The surface this binder covers is a hydrophobic patch formed by a short helix and two loops, with charged side chains and exposed backbone around its rim. It belongs to the U-box domain of Arabidopsis thaliana U-box domain-containing protein 16, and the binder is an antibody Fv.

Target sequence: NIPADFRCPITLELMRDPVVVATGQTYDRESIDLWIQSGHNTCPKTGQVLKHTSLVPNRALKNLIVLWCRDQKIP

Starting design: VH: QVQLQESGPGLVKPSQTLSLTCSFSGFSLTNPFNVVGWIRQPSGKGLEWLAHITHNDVKEYNPSLKSRLTISKDTSKNQVSLKITSVTAADTAVYFCAHLIAGPDIFDYWGQGTLVTVSS VL: DIQMTQSTSSLSASVGDRVTITCRASQSIHNRLNWYQQKPGKAVKLLIYYANRLQSGVPSRFSGSGSGTDYTLTISSLQQEDFATYFCQQSEELPFTFGQGTKLEIK

Predicted structure:
Amino acid sequence: NIPADFRCPITLELMRDPVVVATGQTYDRESIDLWIQSGHNTCPKTGQVLKHTSLVPNRALKNLIVLWCRDQKIP
Amino acid sequence: QVQLQESGPGLVKPSQTLSLTCSFSGFSLTNPFNVVGWIRQPSGKGLEWLAHITHNDVKEYNPSLKSRLTISKDTSKNQVSLKITSVTAADTAVYFCAHLIAGPDIFDYWGQGTLVTVSS
Amino acid sequence: DIQMTQSTSSLSASVGDRVTITCRASQSIHNRLNWYQQKPGKAVKLLIYYANRLQSGVPSRFSGSGSGTDYTLTISSLQQEDFATYFCQQSEELPFTFGQGTKLEIK
């Protein structure tokens, strides 16, 4: 039962590489990269146009996910 | 383009399992942004989201019905199926399948719906 | 669960009228609000998403507005083909929920 905060809003799966977009929303890198490559210039969740396409690693969230996976015995 | 069509039994007896199939074209479930969901509408009433399934087989169910619902897909056939067990008259409705855009969570294309009546 | 309320179940208007349909959410939904048009025997049609974005192919007489909990769909000059039932739907959280619908009848 994966916590909602650890699931990518696009895939609904546990994020492998959580990244923050210009709106402050976090997605799995692979998913948001494909979203942008598909010709979209918007934040999927908010619909706001992304001021830039730079993706910043969400290291705190990544650490929490790694710890949760250890506690749940998930490789 | 995008088209979805529901098929179902029309008439189901109480306590039986209702099985529905959504056949679609114009998109594929190999694409991570394509999700297929089921929505129903009892006669003269509002719309109720039932379930949806993603390209990577993540399944989400309406909690009020979760114990009776099973959603599945066959990506190669462009089909999504829904089963509802132990049906009652309350399950009589028009059943729609629809394409949902993952992320925004918008139902942008719908089928025409198929009526299922639960009657003895 | 987020409950969506359309307080008007039915309204009548004439061709050319400006029509406003309202939708209220039981909690803030951050503009994650979609509007749909339903005609008997036809596939449901998406009109508006993110509260105010017009879906491709939808006539510009349709518009959406609102924020927080209160949202509206406006048809600026009603046409004969706009006779239908209109539903709002929130995509803020699962389970996705719909308003009960507003049936627009043309006089």

Numbering runs sequentially along each chain, and residues without a heavy-chain or light-chain label belong to the target. At the start, the heavy chain covers I10, L34, W35 and P44 and reaches the edge at R7, L12 and E13, while the light chain follows the loop from P44 to G47. All structures and outcomes here are computed, and none has been checked by experiment.

The first variant pairs heavy-chain P32→M with heavy-chain P104→M. The first proline rests on L34, the second on W35 and P44. Predicted affinity comes out slightly ahead of the start, making this the current lead. Heavy-chain M32 adds S31 to its contacts, while heavy-chain M104 keeps the proline's partners. Longer side chains may fit the surface a little better, though neither mutation can be credited alone.

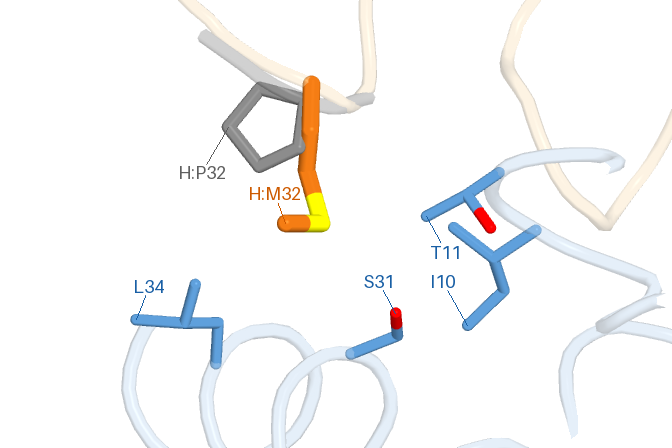
Heavy-chain P32→M, with the old side chain gray, the new one orange, and target I10, T11, S31 and L34 blue. The close-ups each come from a single predicted structure, whose polar contacts are dashed; the text counts only contacts that most of the models share.

Light-chain H30→Y and light-chain E93→R change two residues with no stable hold on the target. Engineered into the current lead, they preserve modelled binding and are not kept. Neither new side chain engages the target, which probably explains the small effect.

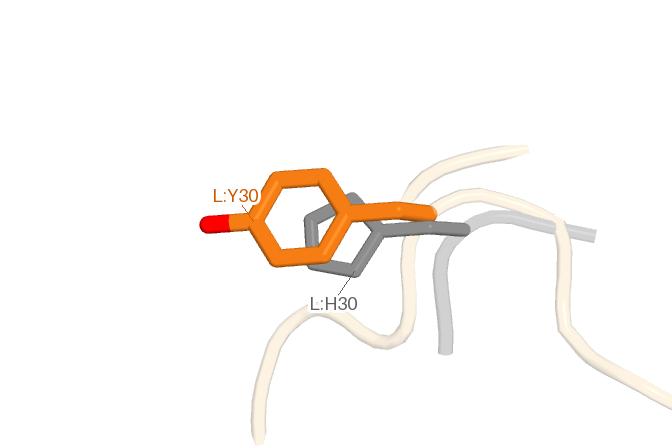
Light-chain H30→Y, with no target residue near enough to draw.

Heavy-chain V58→Y replaces a contact with L12, and heavy-chain M104→W alters the residue lying on W35 and P44. The predicted interface is far worse than that of the current lead. No reliable bound arrangement emerges, so the new contacts are unknown, but two large rings may be more than the site can hold.

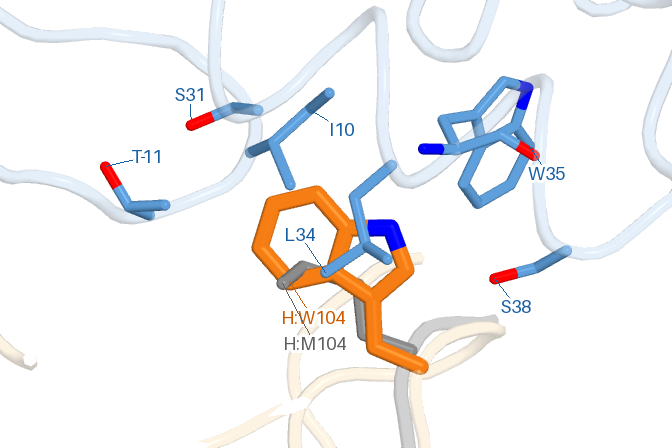
Heavy-chain M104→W near target I10, L34 and W35, with the old binder overlaid on the new pose.

Next come heavy-chain N56→R and light-chain R53→N, whose original residues hydrogen-bond to E13 and the G47 backbone, respectively. Computed affinity comes out about even, and the lead stands. Heavy-chain R56 forms a salt bridge with E13, but light-chain N53 loses touch with the target, so a gain and a loss may cancel.

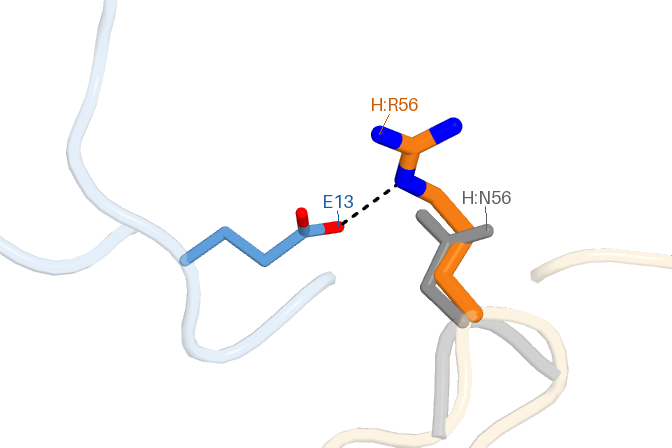
Heavy-chain N56→R beside target E13.

Heavy-chain N56→R, at the hydrogen bond to E13, now accompanies heavy-chain V35→Q, where valine makes no lasting contact. The pair tightens predicted binding and is carried forward. The salt bridge appears again, heavy-chain Q35 hydrogen-bonds to the I10 backbone, and heavy-chain T54 settles against L12. Glutamine offers reach and an amide that valine lacks, and this time the new polar bonds come without giving up G47, a plausible reason for the gain.

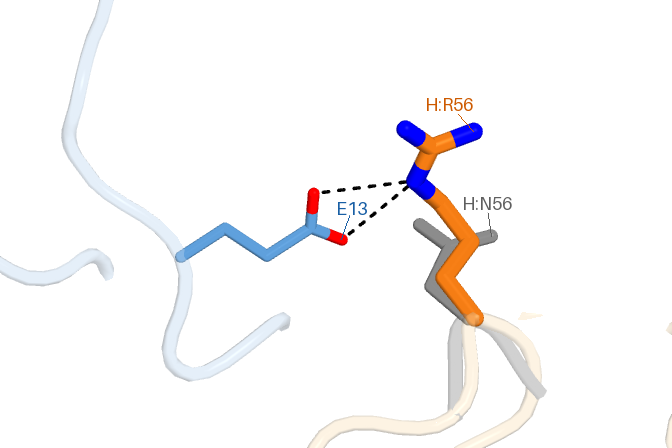
Heavy-chain N56→R and its target neighbour E13.

Heavy-chain T54→V changes that contact with L12, while light-chain Y50→Q replaces a tyrosine that bonds to the P44 backbone and lies across T46 and G47. The modelled interface is worse than the current lead's. Heavy-chain V54 touches both T11 and L12, and light-chain Q50 keeps the hydrogen bond but not the packing. Losing a flat ring over the loop is the likelier cost.

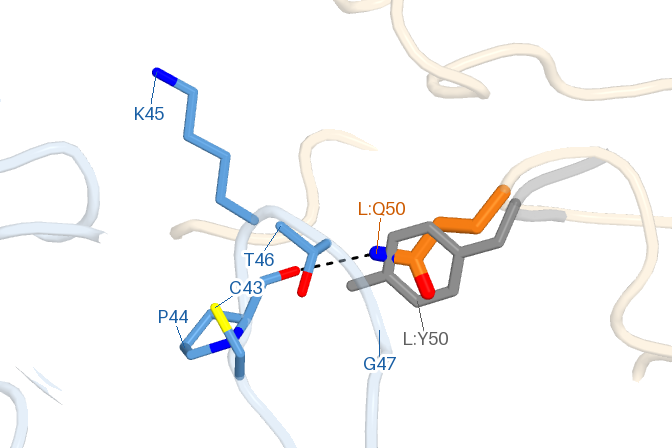
Light-chain Y50→Q against the target loop from C43 to G47.

Heavy-chain F33→T removes a ring touching I10, L34 and W35, and light-chain R32→Y replaces an arginine that lies along K45 and bonds to its backbone. Expected affinity falls far behind the current lead. Heavy-chain T33 reaches only W35, while light-chain Y32 stays on K45 and bonds to Q25. Nearby contacts also shift, with heavy-chain M104 leaving W35. Threonine is probably too small to span the hydrophobic patch.

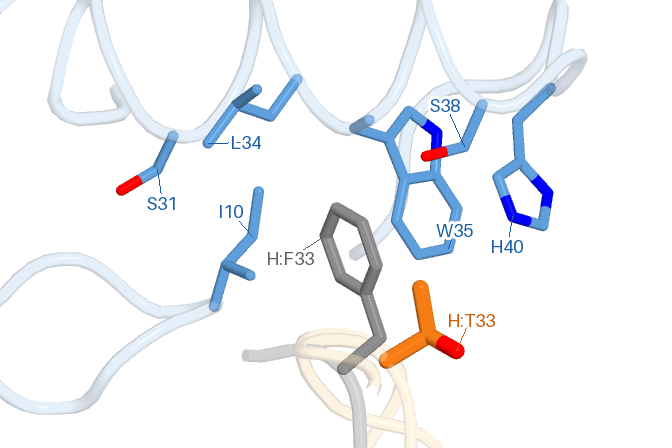
Heavy-chain F33→T among target I10, L34 and W35.

Another variant combines heavy-chain F33→T with light-chain Y50→Q, changing the rings over I10, L34 and W35 and over P44, T46 and G47. Together they greatly loosen predicted binding. The threonine only grazes W35, and the glutamine retains just its bond to the P44 backbone. Heavy-chain M32 picks up I10, but apparently cannot stand in for the missing aromatic surface.

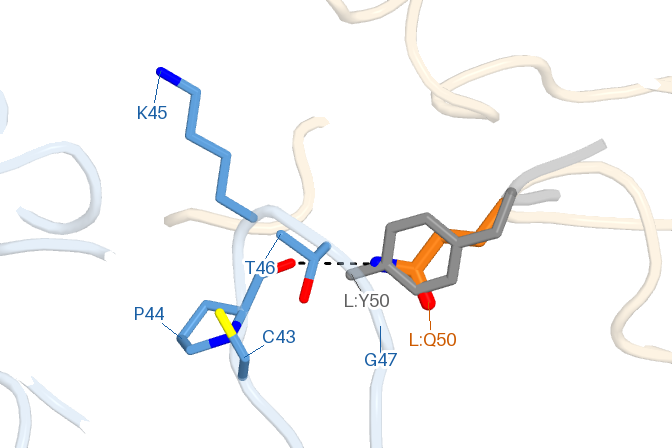
Light-chain Y50→Q beside target P44, T46 and G47.

Heavy-chain R56→V and light-chain R53→Y replace the arginines bound to E13 and the G47 backbone. The computed interface is far worse than the current lead's. Light-chain Y53 preserves the backbone bond, whereas heavy-chain V56 touches E13 without pairing its charge. A carboxylate left beside a nonpolar group may be costly, as may the close approach of light-chain R32 to the similarly charged K45.

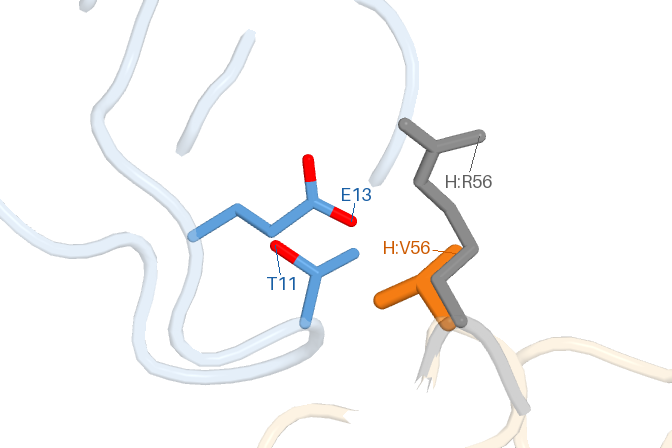
Heavy-chain R56→V near target T11 and E13.

Heavy-chain T54→A shortens a residue on L12, and heavy-chain G103→I adds a side chain where glycine skims P9, I10, P44 and K45. Predicted affinity comes out far behind, and the binder has no dependable placement. The glycine sits close to both target loops, so there is probably little room for isoleucine.

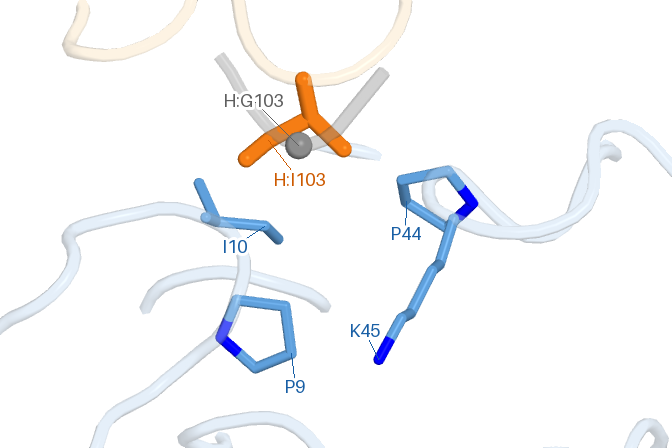
Heavy-chain G103→I among target P9, I10, P44 and K45.

Light-chain N52→S and light-chain L94→V alter positions with no consistent target contact. Built into the current lead, they slightly tighten modelled binding, and both are carried forward. Neither new residue makes a steady contact either, so the contacts do not explain the gain.

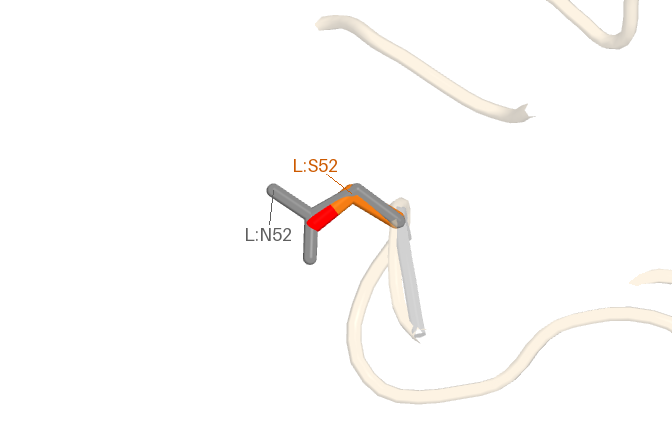
Light-chain N52→S, with no target residue within drawing distance.

Heavy-chain R56→K changes the salt-bridge partner of E13, and heavy-chain M104→S changes the cover over W35 and P44. The interface is predicted to be worse than the current lead's. Lysine touches E13 without a salt bridge, and serine trades the packing for a hydrogen bond to the P44 backbone. Light-chain R32 also loses its bond to K45. Any of these losses may matter; note that keeping a charge does not guarantee keeping its interaction.

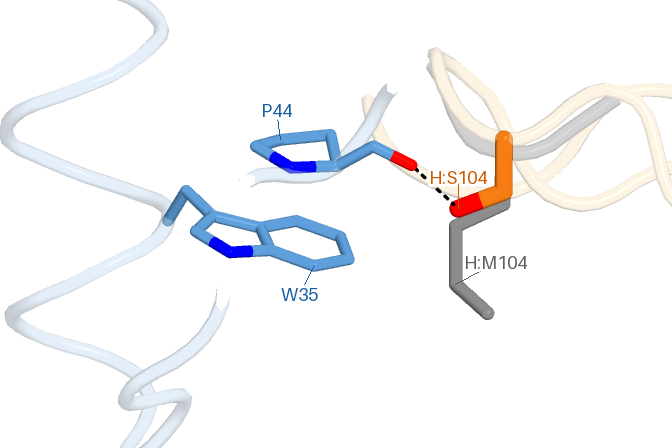
Heavy-chain M104→S beside target W35 and P44.

Heavy-chain A102→V enlarges a residue resting on I10, and heavy-chain M104→Y puts a ring where methionine meets W35 and P44. Computed affinity trails the current lead by a wide margin. No trustworthy pose is found, so crowding of this closely fitted binder loop is only a possible explanation.

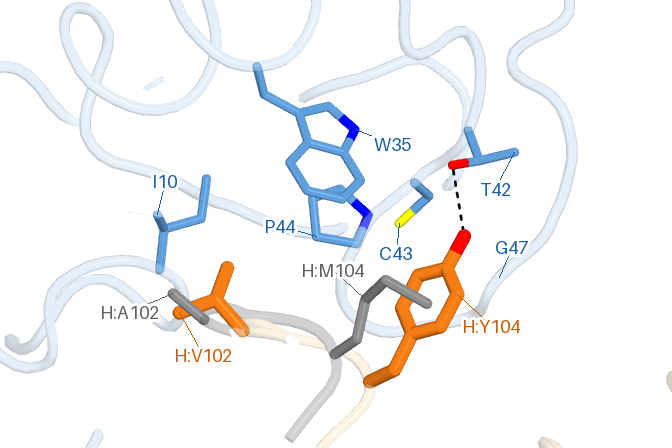
Heavy-chain M104→Y and heavy-chain A102→V near target I10, W35 and P44.

Heavy-chain F33→H and light-chain Y50→N revisit the rings on I10, L34 and W35 and on the P44 to G47 loop. These mutations sharply loosen predicted binding. Histidine holds only W35, and asparagine brushes T46 and G47 without bonding to P44. A smaller, more polar ring seems a poor substitute for phenylalanine, although the light-chain loss may contribute as much.

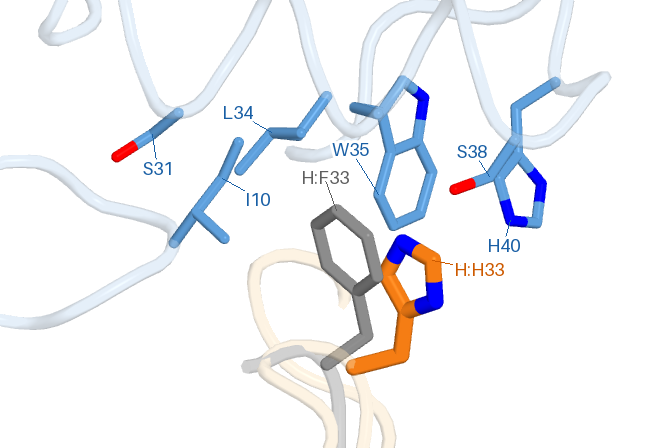
Heavy-chain F33→H facing target I10, L34 and W35.

Heavy-chain H52→M changes a residue that just reaches L12, and heavy-chain G103→Y replaces the glycine grazing P9, I10, P44 and K45. The modelled interface is far worse than the current lead's, with no convincing bound arrangement. As with isoleucine, lack of space at the glycine is a reasonable inference, though neither mutation is tested alone.

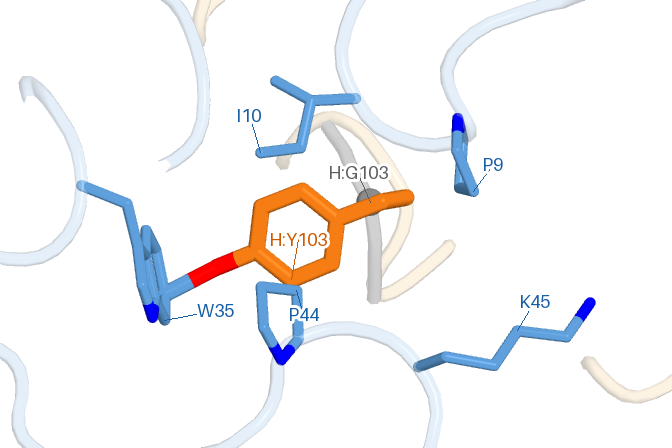
Heavy-chain G103→Y among target P9, I10, W35, P44 and K45.

Heavy-chain R56→K, at the E13 salt bridge, is now paired with heavy-chain M104→D, at the contact with W35 and P44. Expected affinity comes out far behind, and the binder cannot be placed reliably. The same lysine fares less badly alongside serine, which points to the aspartate, probably because burying a charge against nonpolar rings is expensive.

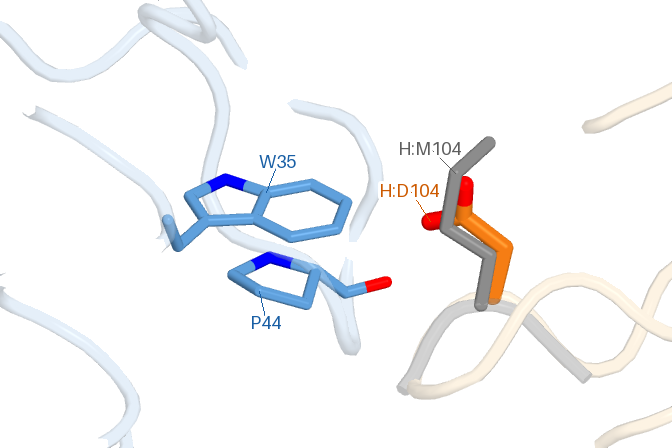
Heavy-chain M104→D near target W35 and P44.

Heavy-chain Q35→T shortens the residue bonded to the I10 backbone, and heavy-chain V58→I enlarges one lying on L12 and E13. In the current lead, they loosen computed binding. Isoleucine keeps both contacts, while threonine no longer engages the target. The lost hydrogen bond is the likely cause, suggesting that this position needs length as well as polarity.

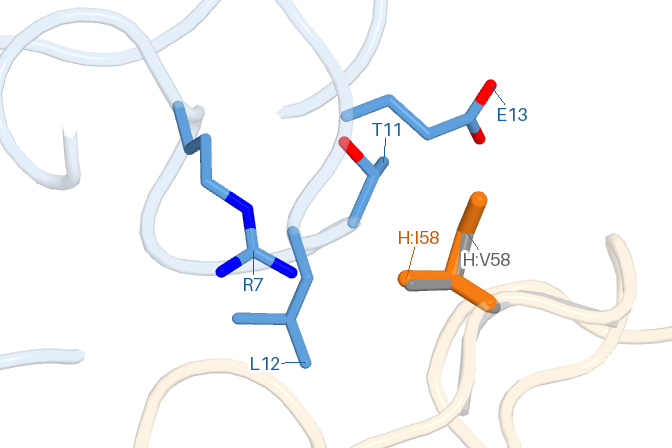
Heavy-chain V58→I beside target R7, T11, L12 and E13.

Heavy-chain R56→S replaces the arginine paired with E13, and heavy-chain M104→P restores proline where methionine touches W35 and P44. The predicted interface is about equal to that of the current lead, which stays. Serine hydrogen-bonds to E13, and proline keeps both packing partners. A neutral hydrogen bond can apparently serve in place of the salt bridge, at least in this pairing.

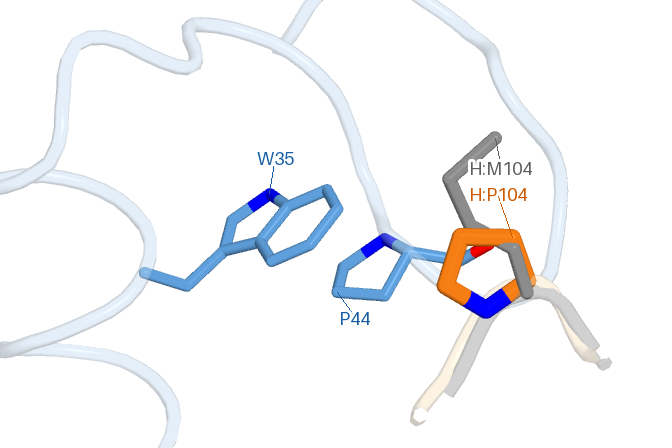
Heavy-chain M104→P against target W35 and P44.

The best design overall carries heavy-chain P32→M, V35→Q, N56→R and P104→M, with light-chain N52→S and L94→V. It is predicted to bind far better than the start, and its interface is modelled with confidence.

Final design: VH: QVQLQESGPGLVKPSQTLSLTCSFSGFSLTNMFNQVGWIRQPSGKGLEWLAHITHRDVKEYNPSLKSRLTISKDTSKNQVSLKITSVTAADTAVYFCAHLIAGMDIFDYWGQGTLVTVSS VL: DIQMTQSTSSLSASVGDRVTITCRASQSIHNRLNWYQQKPGKAVKLLIYYASRLQSGVPSRFSGSGSGTDYTLTISSLQQEDFATYFCQQSEEVPFTFGQGTKLEIK

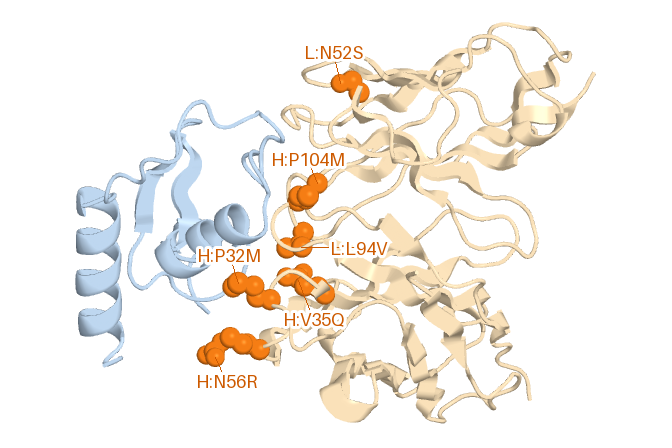
The whole final complex, with the target pale blue, the binder pale orange, and side chains that differ from the start as orange spheres.

Because the mutations come in pairs, preferences at single positions are inferences. At the centre, the predictions favor close hydrophobic cover: heavy-chain F33 across I10, L34 and W35, heavy-chain M32 on the helix, and methionine or proline at heavy-chain 104 on W35 and P44. Beside these they favor small residues, namely heavy-chain A102 and heavy-chain G103.

Around the rim, they favor polar groups that reach their partners. Heavy-chain Q35 bonds to the I10 backbone, heavy-chain E60 pairs with R7, and heavy-chain 56 does best with a salt bridge or hydrogen bond to E13. Light-chain R32, Y50 and R53 hold the backbone from P44 to G47, with the tyrosine ring adding packing. The predictions argue against shrinking the rings at heavy-chain 33 or light-chain 50, leaving E13 without a polar partner, adding bulk at heavy-chain 102 to 104, or placing a negative charge against W35 and P44.